# A nanobody against a YwbE family protein, mutation by mutation

Let's begin with a histidine. It sits between a phenylalanine and a proline in a loop of our target, a YwbE family protein, and our starting nanobody reaches it from both CDR1 and CDR3. Every structure and binding outcome here is a computer prediction, with nothing measured.

Here is the target: MSLEARAGTEPKRSGTEAEAIGSRRSMDGKNRKDIKPGMKVEIILKRDQKTGKLTEGVVKEILTNSSFHPHGIKVRLADGQVGRVARIVG

And here is the starting nanobody: QVQLQESGGGLVQAGGSLRLSCAASGRTSYIEYMGWFRQAPGKEREFVAAIGVPDGFPKYVDSVKGRFTISRDNSKNTVYLEMNSLKPEDTAVYYCGAEVELGDGSGEGYDTMYWGQGTQVTVSS

Predicted structure:
């Protein structure tokens, strides 16, 4: 018996599932520690907040000082555009 | 500089309701977000709810969805947290927070947080 296989309620391999859950949290752009210069992200620009339109780019600079933002960490992309991270692509 | 003043806390029985208010004063024109965090004794401060200024979707921690509602009055620089169906687990000091841009108001500068002094919410069983 393995930790991942108990009672049919064990949904996945625990190591793989823990990685997947961690990757989802790190991919939502709300935690400053998960964002580094050079990462590919999708952001919502200020002018796009009503539509939710996503703009893809590479992080140049992190502009949110707090460790967490519920609407996404503010970043500057390499092309100069500024917005809040909605998803970390890679 | 931004100052934040919370009010509306108190003692309430489980299942009850409270409405918190947070008024911002000072250099409020650069506020980008306002919201509520809470801290129970011996615990880390946790996010509860936030809303963008002047427009934005409210966001909530999962444990309060459907029970708490954040709203904002732009003319008064005031946010509210309506708390319904309160549980003993909601007992905490509730802090108002505001995220303020330190740049030229373009929205492209660094952000920093300002905090109120907190208001106690106690939910008895």
């Amino acid at each position: 018996m393995s930790l991942e296989a108990r009672a049919g309620t064990e949904p996945k391999r625990s190591g793989t599932e823990a990685e997947a859950i961690g990757s989802r949290r790190s991919m939502d752009g709300k935690n400053r520690k998960d964002i580094k210069p050079g990462m590919k992200v999708e952001i919502i620009l200020k002018r796009d907040q009503k539509t939710g339109k996503l703009t893809e780019g590479v992080v140049k600079e992190i502009l949110t000082n707090s460790s967490f933002h519920p609407h996404g960490i503010k970043v500057r992309l390499a092309d100069g555009q500024v917005g809040r991270v909605a998803r970390i692509v890679g | 500089q931004v100052q934040l003043q919370e009010s509306g806390g108190g003692l309430v029985q489980a299942g009850g309701s409270l409405r918190l208010s947070c008024a911002a004063s000072g250099r409020t024109s650069y506020i980008e977000y306002m919201g509520w965090f809470r801290q129970a004794p011996g615990k880390e401060r946790e996010f509860v709810a936030a809303i963008g200024v002047p427009d934005g979707f409210p966001k909530y921690v999962d444990s309060v969805k459907g029970r708490f509602t954040i709203s904002r009055d732009n003319s008064k620089n005031t946010v509210y947290l309506e708390m319904n169906s309160l549980k003993p687990e909601d007992t905490a000091v509730y802090y108002c927070g505001a995220e303020v841009e330190l740049g030229d108001g373009s929205g492209e500068g660094y952000d920093t947080m300002y905090w109120g002094q907190g208001t106690q919410v106690t939910v008895s069983s």

We number sequentially along each chain, without an antibody numbering scheme. Our histidine is target H69, and nearby strands carry the target's basic K74, R76 and R84. Mutations are always in the nanobody, and each mutant is compared with the working design, our best so far.

## Y33N, K59L, G107K and T112Q

Y33 in CDR1 rests against target H69, H71 and R84. K59 in CDR2 lies on target P70 and H71, near the like-charged K30. In CDR3, G107's backbone hydrogen-bonds to target K74, and T112 grazes target N65.

The combination is predicted to be deleterious. No reliable binding arrangement emerges, and we cannot single out a cause.

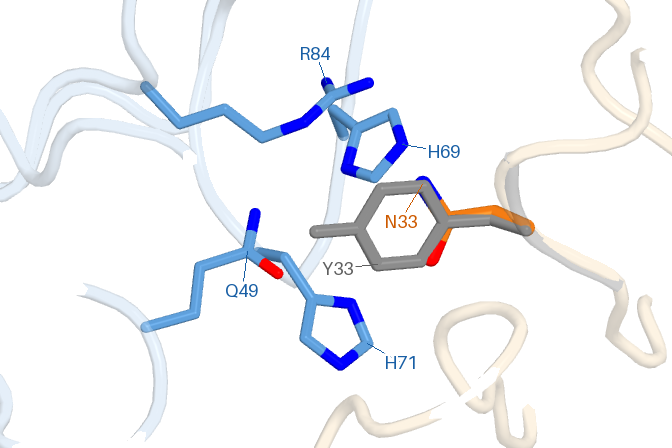
Y33N overlaid on the earlier pose near Q49, H69, H71 and R84, with the old side chain gray, the new orange and target residues blue. Only one of the repeated predictions is pictured each time, with dashes for its possible hydrogen bonds; the text counts only contacts that most of the models share.

## E99I, G107D, G109P and Y110E

These are all in CDR3. E99 hydrogen-bonds to target H69 and salt-bridges to R84. Both glycine backbones bond to target K74, while Y110 lies against target E61 and L63, hydrogen-bonding to the former.

Here the prediction is strongly deleterious, and the nanobody cannot be placed with confidence. Proline may constrain the loop, and glutamate may repel target E61, but neither is tested alone.

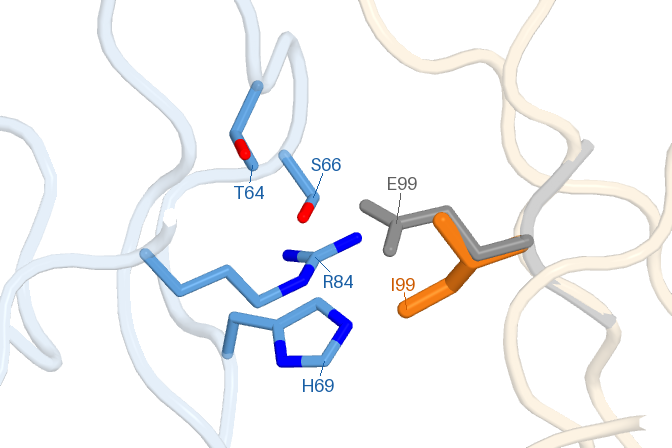
E99I overlaid on the earlier pose, near target T64, S66, H69 and R84.

## Y33V, E99L, E108V and G109D

Y33 and E99 both contact target H69 and R84. In CDR3, E108 leans on target V82 and bonds to R76 through its backbone, while G109 bonds to target K74.

This set is predicted to be strongly deleterious. Its pose is uncertain, perhaps because so many contact residues change at once.

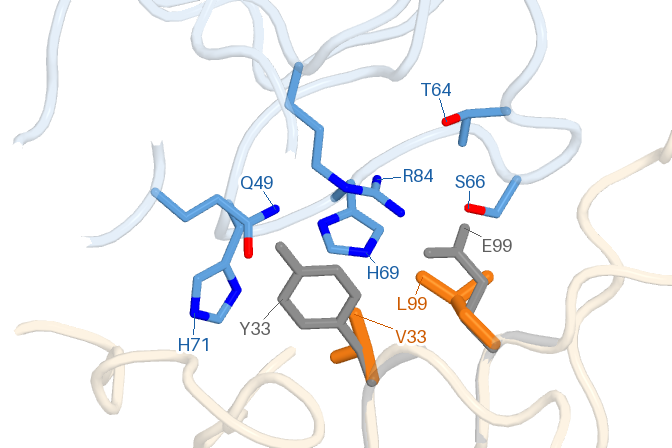
Y33V and E99L overlaid on the earlier pose, near target H69, H71 and R84.

## K59T

This lysine touches target P70 and H71, its positive charge close to target K30.

The change is predicted to be neutral. Threonine keeps the P70 contact and hydrogen-bonds to H71, but nanobody D111 loses its backbone-to-backbone bond with target N65. Gains and losses may cancel, and we keep lysine.

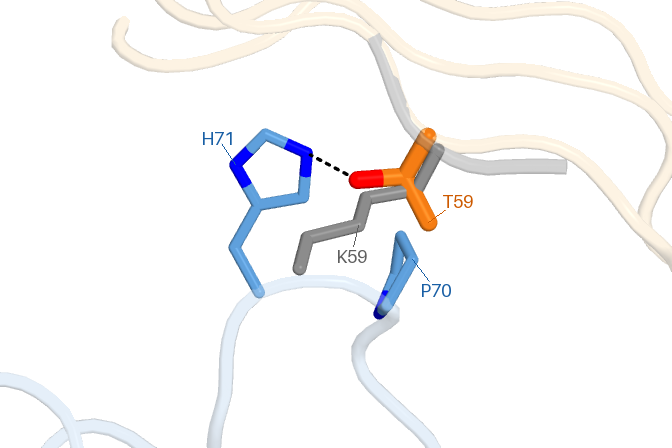
K59T beside target P70 and H71.

## I51L, G52R, E99L and G107L

I51 and G52 in CDR2 only brush target H71. E99 engages target H69 and R84, and G107 bonds to target K74.

We get a deleterious prediction, with no dependable pose. Bulky replacements for the glycines could crowd the interface, though the other mutations could also be responsible.

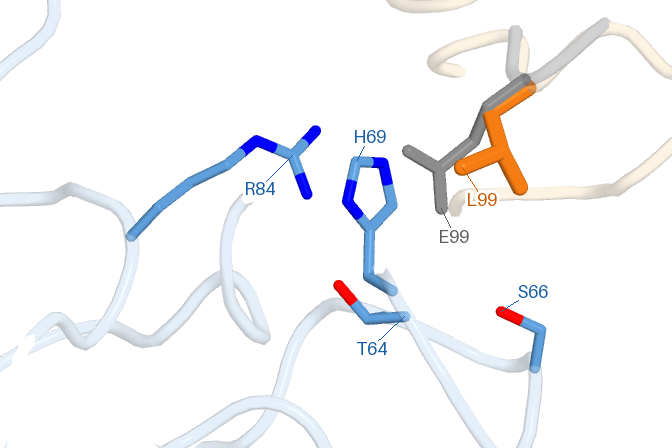
E99L overlaid on the earlier pose, near target T64, S66, H69 and R84.

## Y33T

Now we change only the tyrosine that lies against target H69, H71 and R84.

The predicted effect is neutral, so Y33 stays. Threonine finds no consistent partner, and the nanobody shifts. Its E32 loses salt bridges to target K74 and R84, and its F57 loses a backbone bond to H71. Meanwhile, its E101 pairs with target K74 and its D111 engages T64, which may compensate.

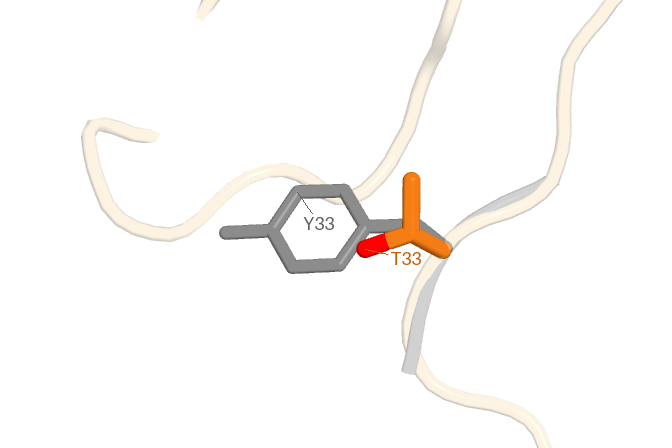
Y33T, with the old nanobody overlaid on the new pose.

## Y33N, E99L, E108W and Y110H

Y33 and E99 meet target H69 and R84, E108 meets target R76 and V82, and Y110 covers target E61 and L63.

Together, the mutations are predicted to be deleterious. With no trustworthy pose, we have no new contacts to explain why.

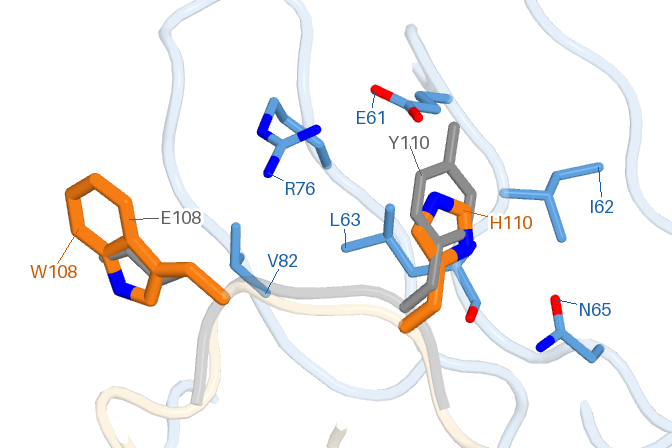
E108W and Y110H near target E61, L63, R76 and V82.

## G109S

This CDR3 glycine hydrogen-bonds to target K74 through its backbone.

Serine is predicted to be deleterious, and the pose becomes unreliable. Glycine can adopt backbone angles that other residues resist, so the loop may need that freedom here. That would also fit the earlier mutants carrying proline or aspartate at this position.

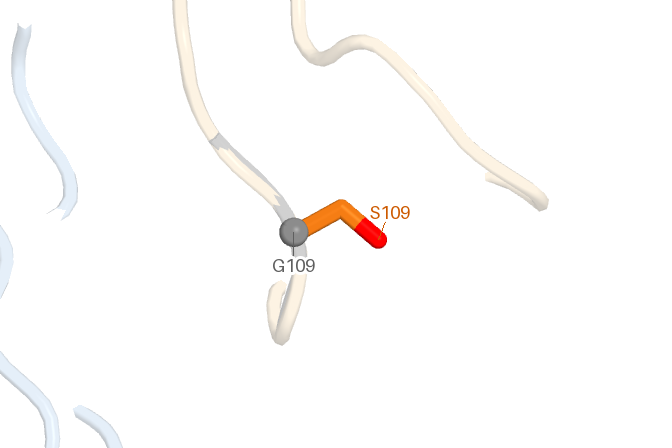
A close-up of G109S.

## S106R, G107Q, Y110S and M113I

In CDR3, S106 skims target K46 and M113 skims target S66. G107 bonds to target K74, and Y110 contacts target E61 and L63.

The prediction is deleterious, without a convincing pose. Losing the aromatic ring or the flexible glycine could matter, but we cannot separate them.

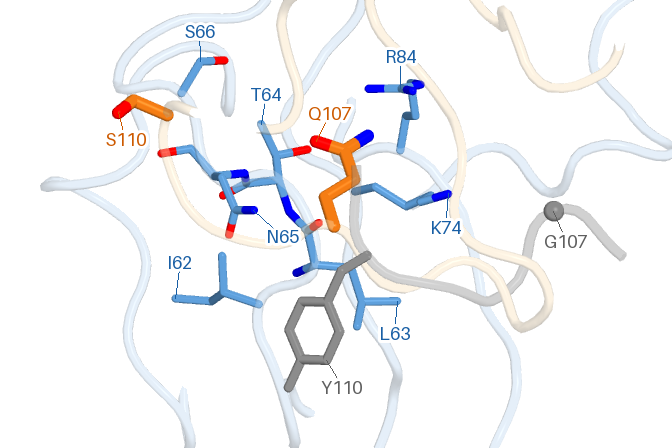
Y110S and G107Q overlaid on the earlier pose, near target L63, N65, K74 and R84.

## D111E

This CDR3 aspartate pairs its backbone with those of target L63 and N65, and salt-bridges to target K74 and R84.

Glutamate is predicted to be beneficial, and it enters the working design. It keeps the pairing and salt bridges, hydrogen-bonds to target T64, and nestles against T64 and K74. The extra methylene probably gives the same charge a better reach. Nanobody E99, meanwhile, loses its hydrogen bond to target H69 and its salt bridge to R84.

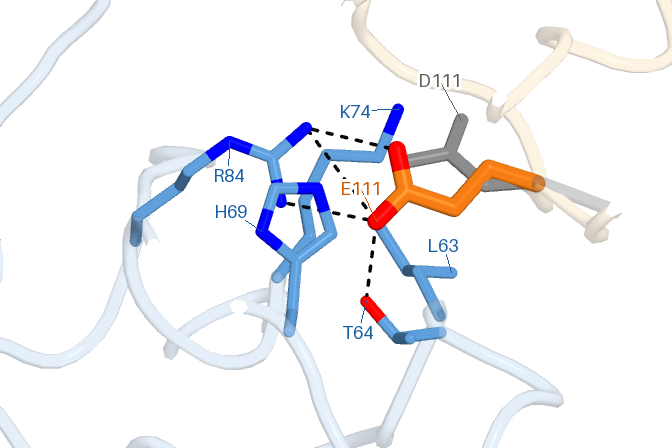
D111E among target L63, T64, H69, K74 and R84.

## D55K

D55 in CDR2 makes only glancing contact with Q49 and K50 in a target helix.

Reversing its charge is predicted to be neutral, and we do not adopt it. The pose moves and lysine has no lasting partner, suggesting a peripheral position.

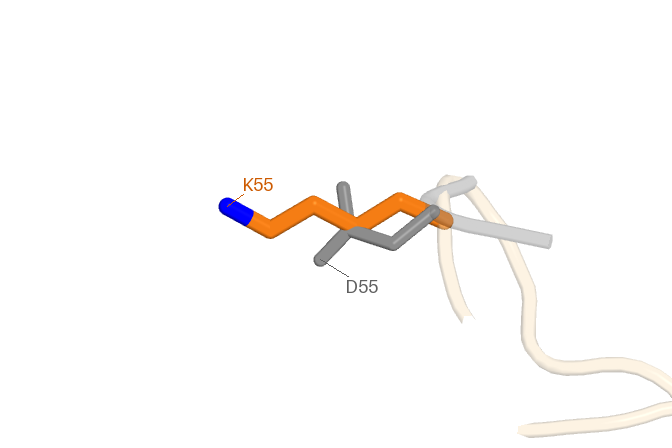
D55K, with the old nanobody overlaid on the new pose.

## A50R

This small CDR2 residue sits against target P70.

For arginine, the prediction is deleterious. It makes no stable contact, the nanobody shifts, and its framework F47 comes off target F68. A long, charged side chain probably cannot fit this snug, nonpolar spot.

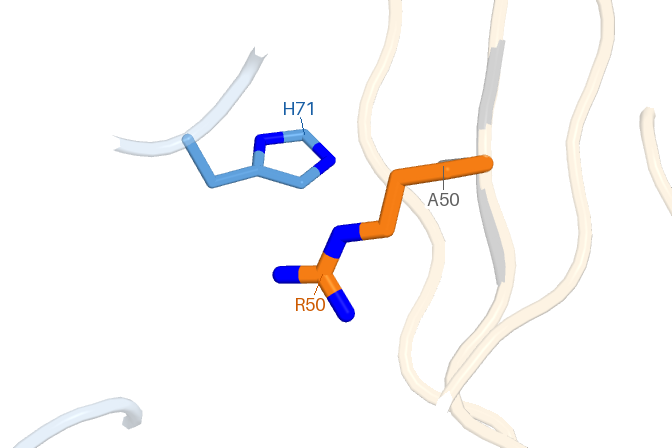
A50R near target H71, with the old nanobody overlaid on the new pose.

## E99T

In the working design, E99 now hydrogen-bonds to target S66 and rests against H69.

Threonine is predicted to be beneficial, so we carry it forward. It both touches and hydrogen-bonds to H69, while nanobody Y33 gains a hydrogen bond to target Q49 and contact with R84. With nanobody E111 already pairing with R84, a compact hydroxyl side chain may suit this spot better than another acid.

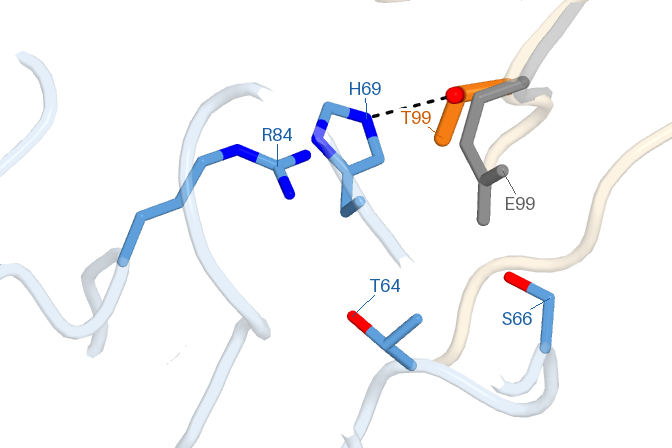
E99T among target T64, S66, H69 and R84.

## P54D, D55K, E108L and T112D

In CDR2, P54 has no regular partner and D55 grazes target Q49. In CDR3, E108 contacts target R76 and V82, and T112 brushes target N65.

The set is predicted to be beneficial, and all of it joins the working design. D54 remains unengaged, and K55 only skims target K46 and Q49. L108 keeps the backbone bond to R76 and offers V82 a hydrophobic neighbor, while D112 hydrogen-bonds to N65. Those CDR3 contacts are plausible contributors, but neither mutation is isolated.

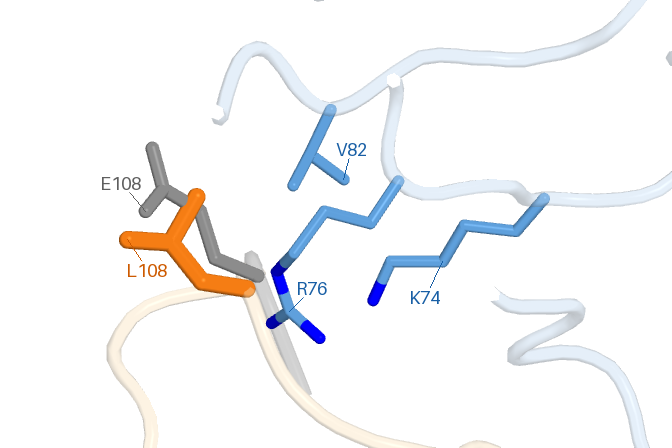
E108L beside target K74, R76 and V82.

## T99L

T99 lies against target H69 and hydrogen-bonds to it.

Leucine is predicted to be strongly deleterious. It makes only faint contact with target S66 and H69, and the pose shifts. Nanobody Y33 loses target Q49 and H71, and nanobody E32 loses K74, though some contacts form elsewhere. A bulky side chain that cannot hydrogen-bond seems ill-suited here, consistent with the earlier mutants carrying leucine or isoleucine.

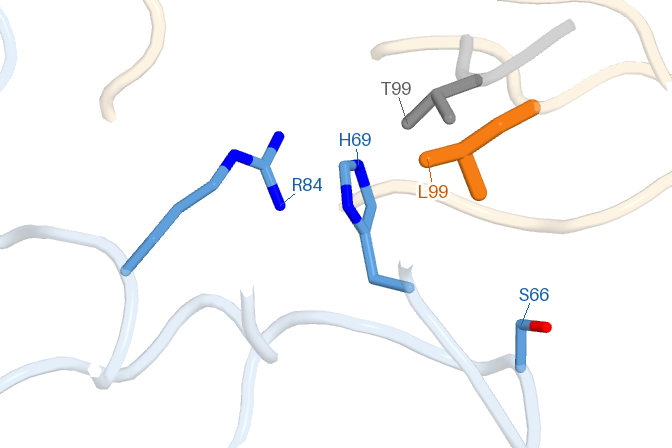
T99L near target S66, H69 and R84.

## F57D

F57 in CDR2 rests on target Q49 and K50, and its backbone bonds to target H71.

The outcome is predicted to be neutral, and we retain phenylalanine. Aspartate keeps the backbone bond and settles against H71, while nanobody K59 no longer sits near target K30. Less repulsion may offset the lost ring contacts.

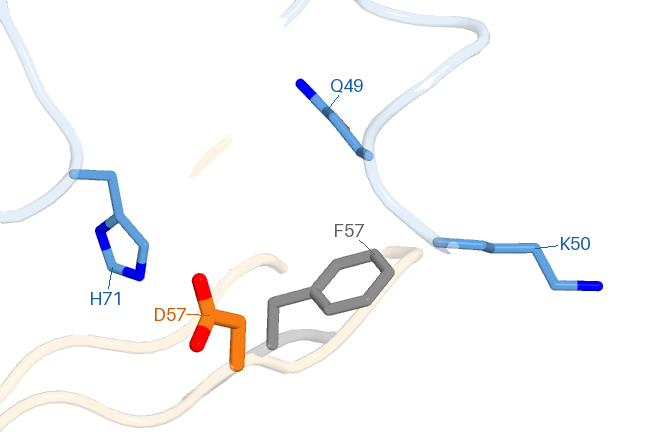
F57D near target Q49, K50 and H71.

## What this target wants

Our best design combines P54D, D55K, E99T, E108L, D111E and T112D. It has a confidently modelled interface and is predicted to bind far better than the start.

Here is its sequence: QVQLQESGGGLVQAGGSLRLSCAASGRTSYIEYMGWFRQAPGKEREFVAAIGVDKGFPKYVDSVKGRFTISRDNSKNTVYLEMNSLKPEDTAVYYCGATVELGDGSGLGYEDMYWGQGTQVTVSS

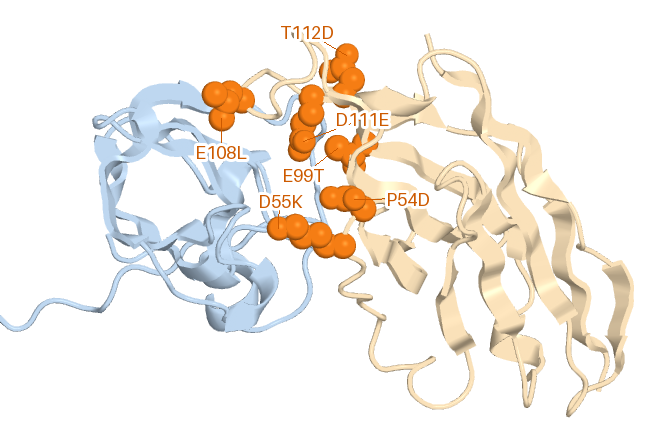
The final complex, with the target pale blue, the nanobody pale orange and the changed side chains as orange spheres.

The predictions favor a CDR3 that grips the target through its backbone at L63, N65, K74 and R76. On the nanobody, they favor glycine at 109 and glutamate at 111, reaching target T64 and R84. G107 and Y110 seem worth keeping, although they change only in combinations. Likewise, L108 against target V82 and D112 against N65 have support only as part of a set.

Around the target's histidine loop, the predictions favor a small hydrogen-bonding residue at nanobody 99, facing H69, and a small one at 50, facing P70. Framework F37 and F47 supply aromatic contacts to target F68, and nanobody E32 pairs with target K74 and R84. Nanobody positions 33, 55, 57 and 59 each tolerate the substitution tested alone.

What the predictions advise against is a bulky hydrophobe at nanobody 99, a long charged residue at 50, and even a small side chain at 109.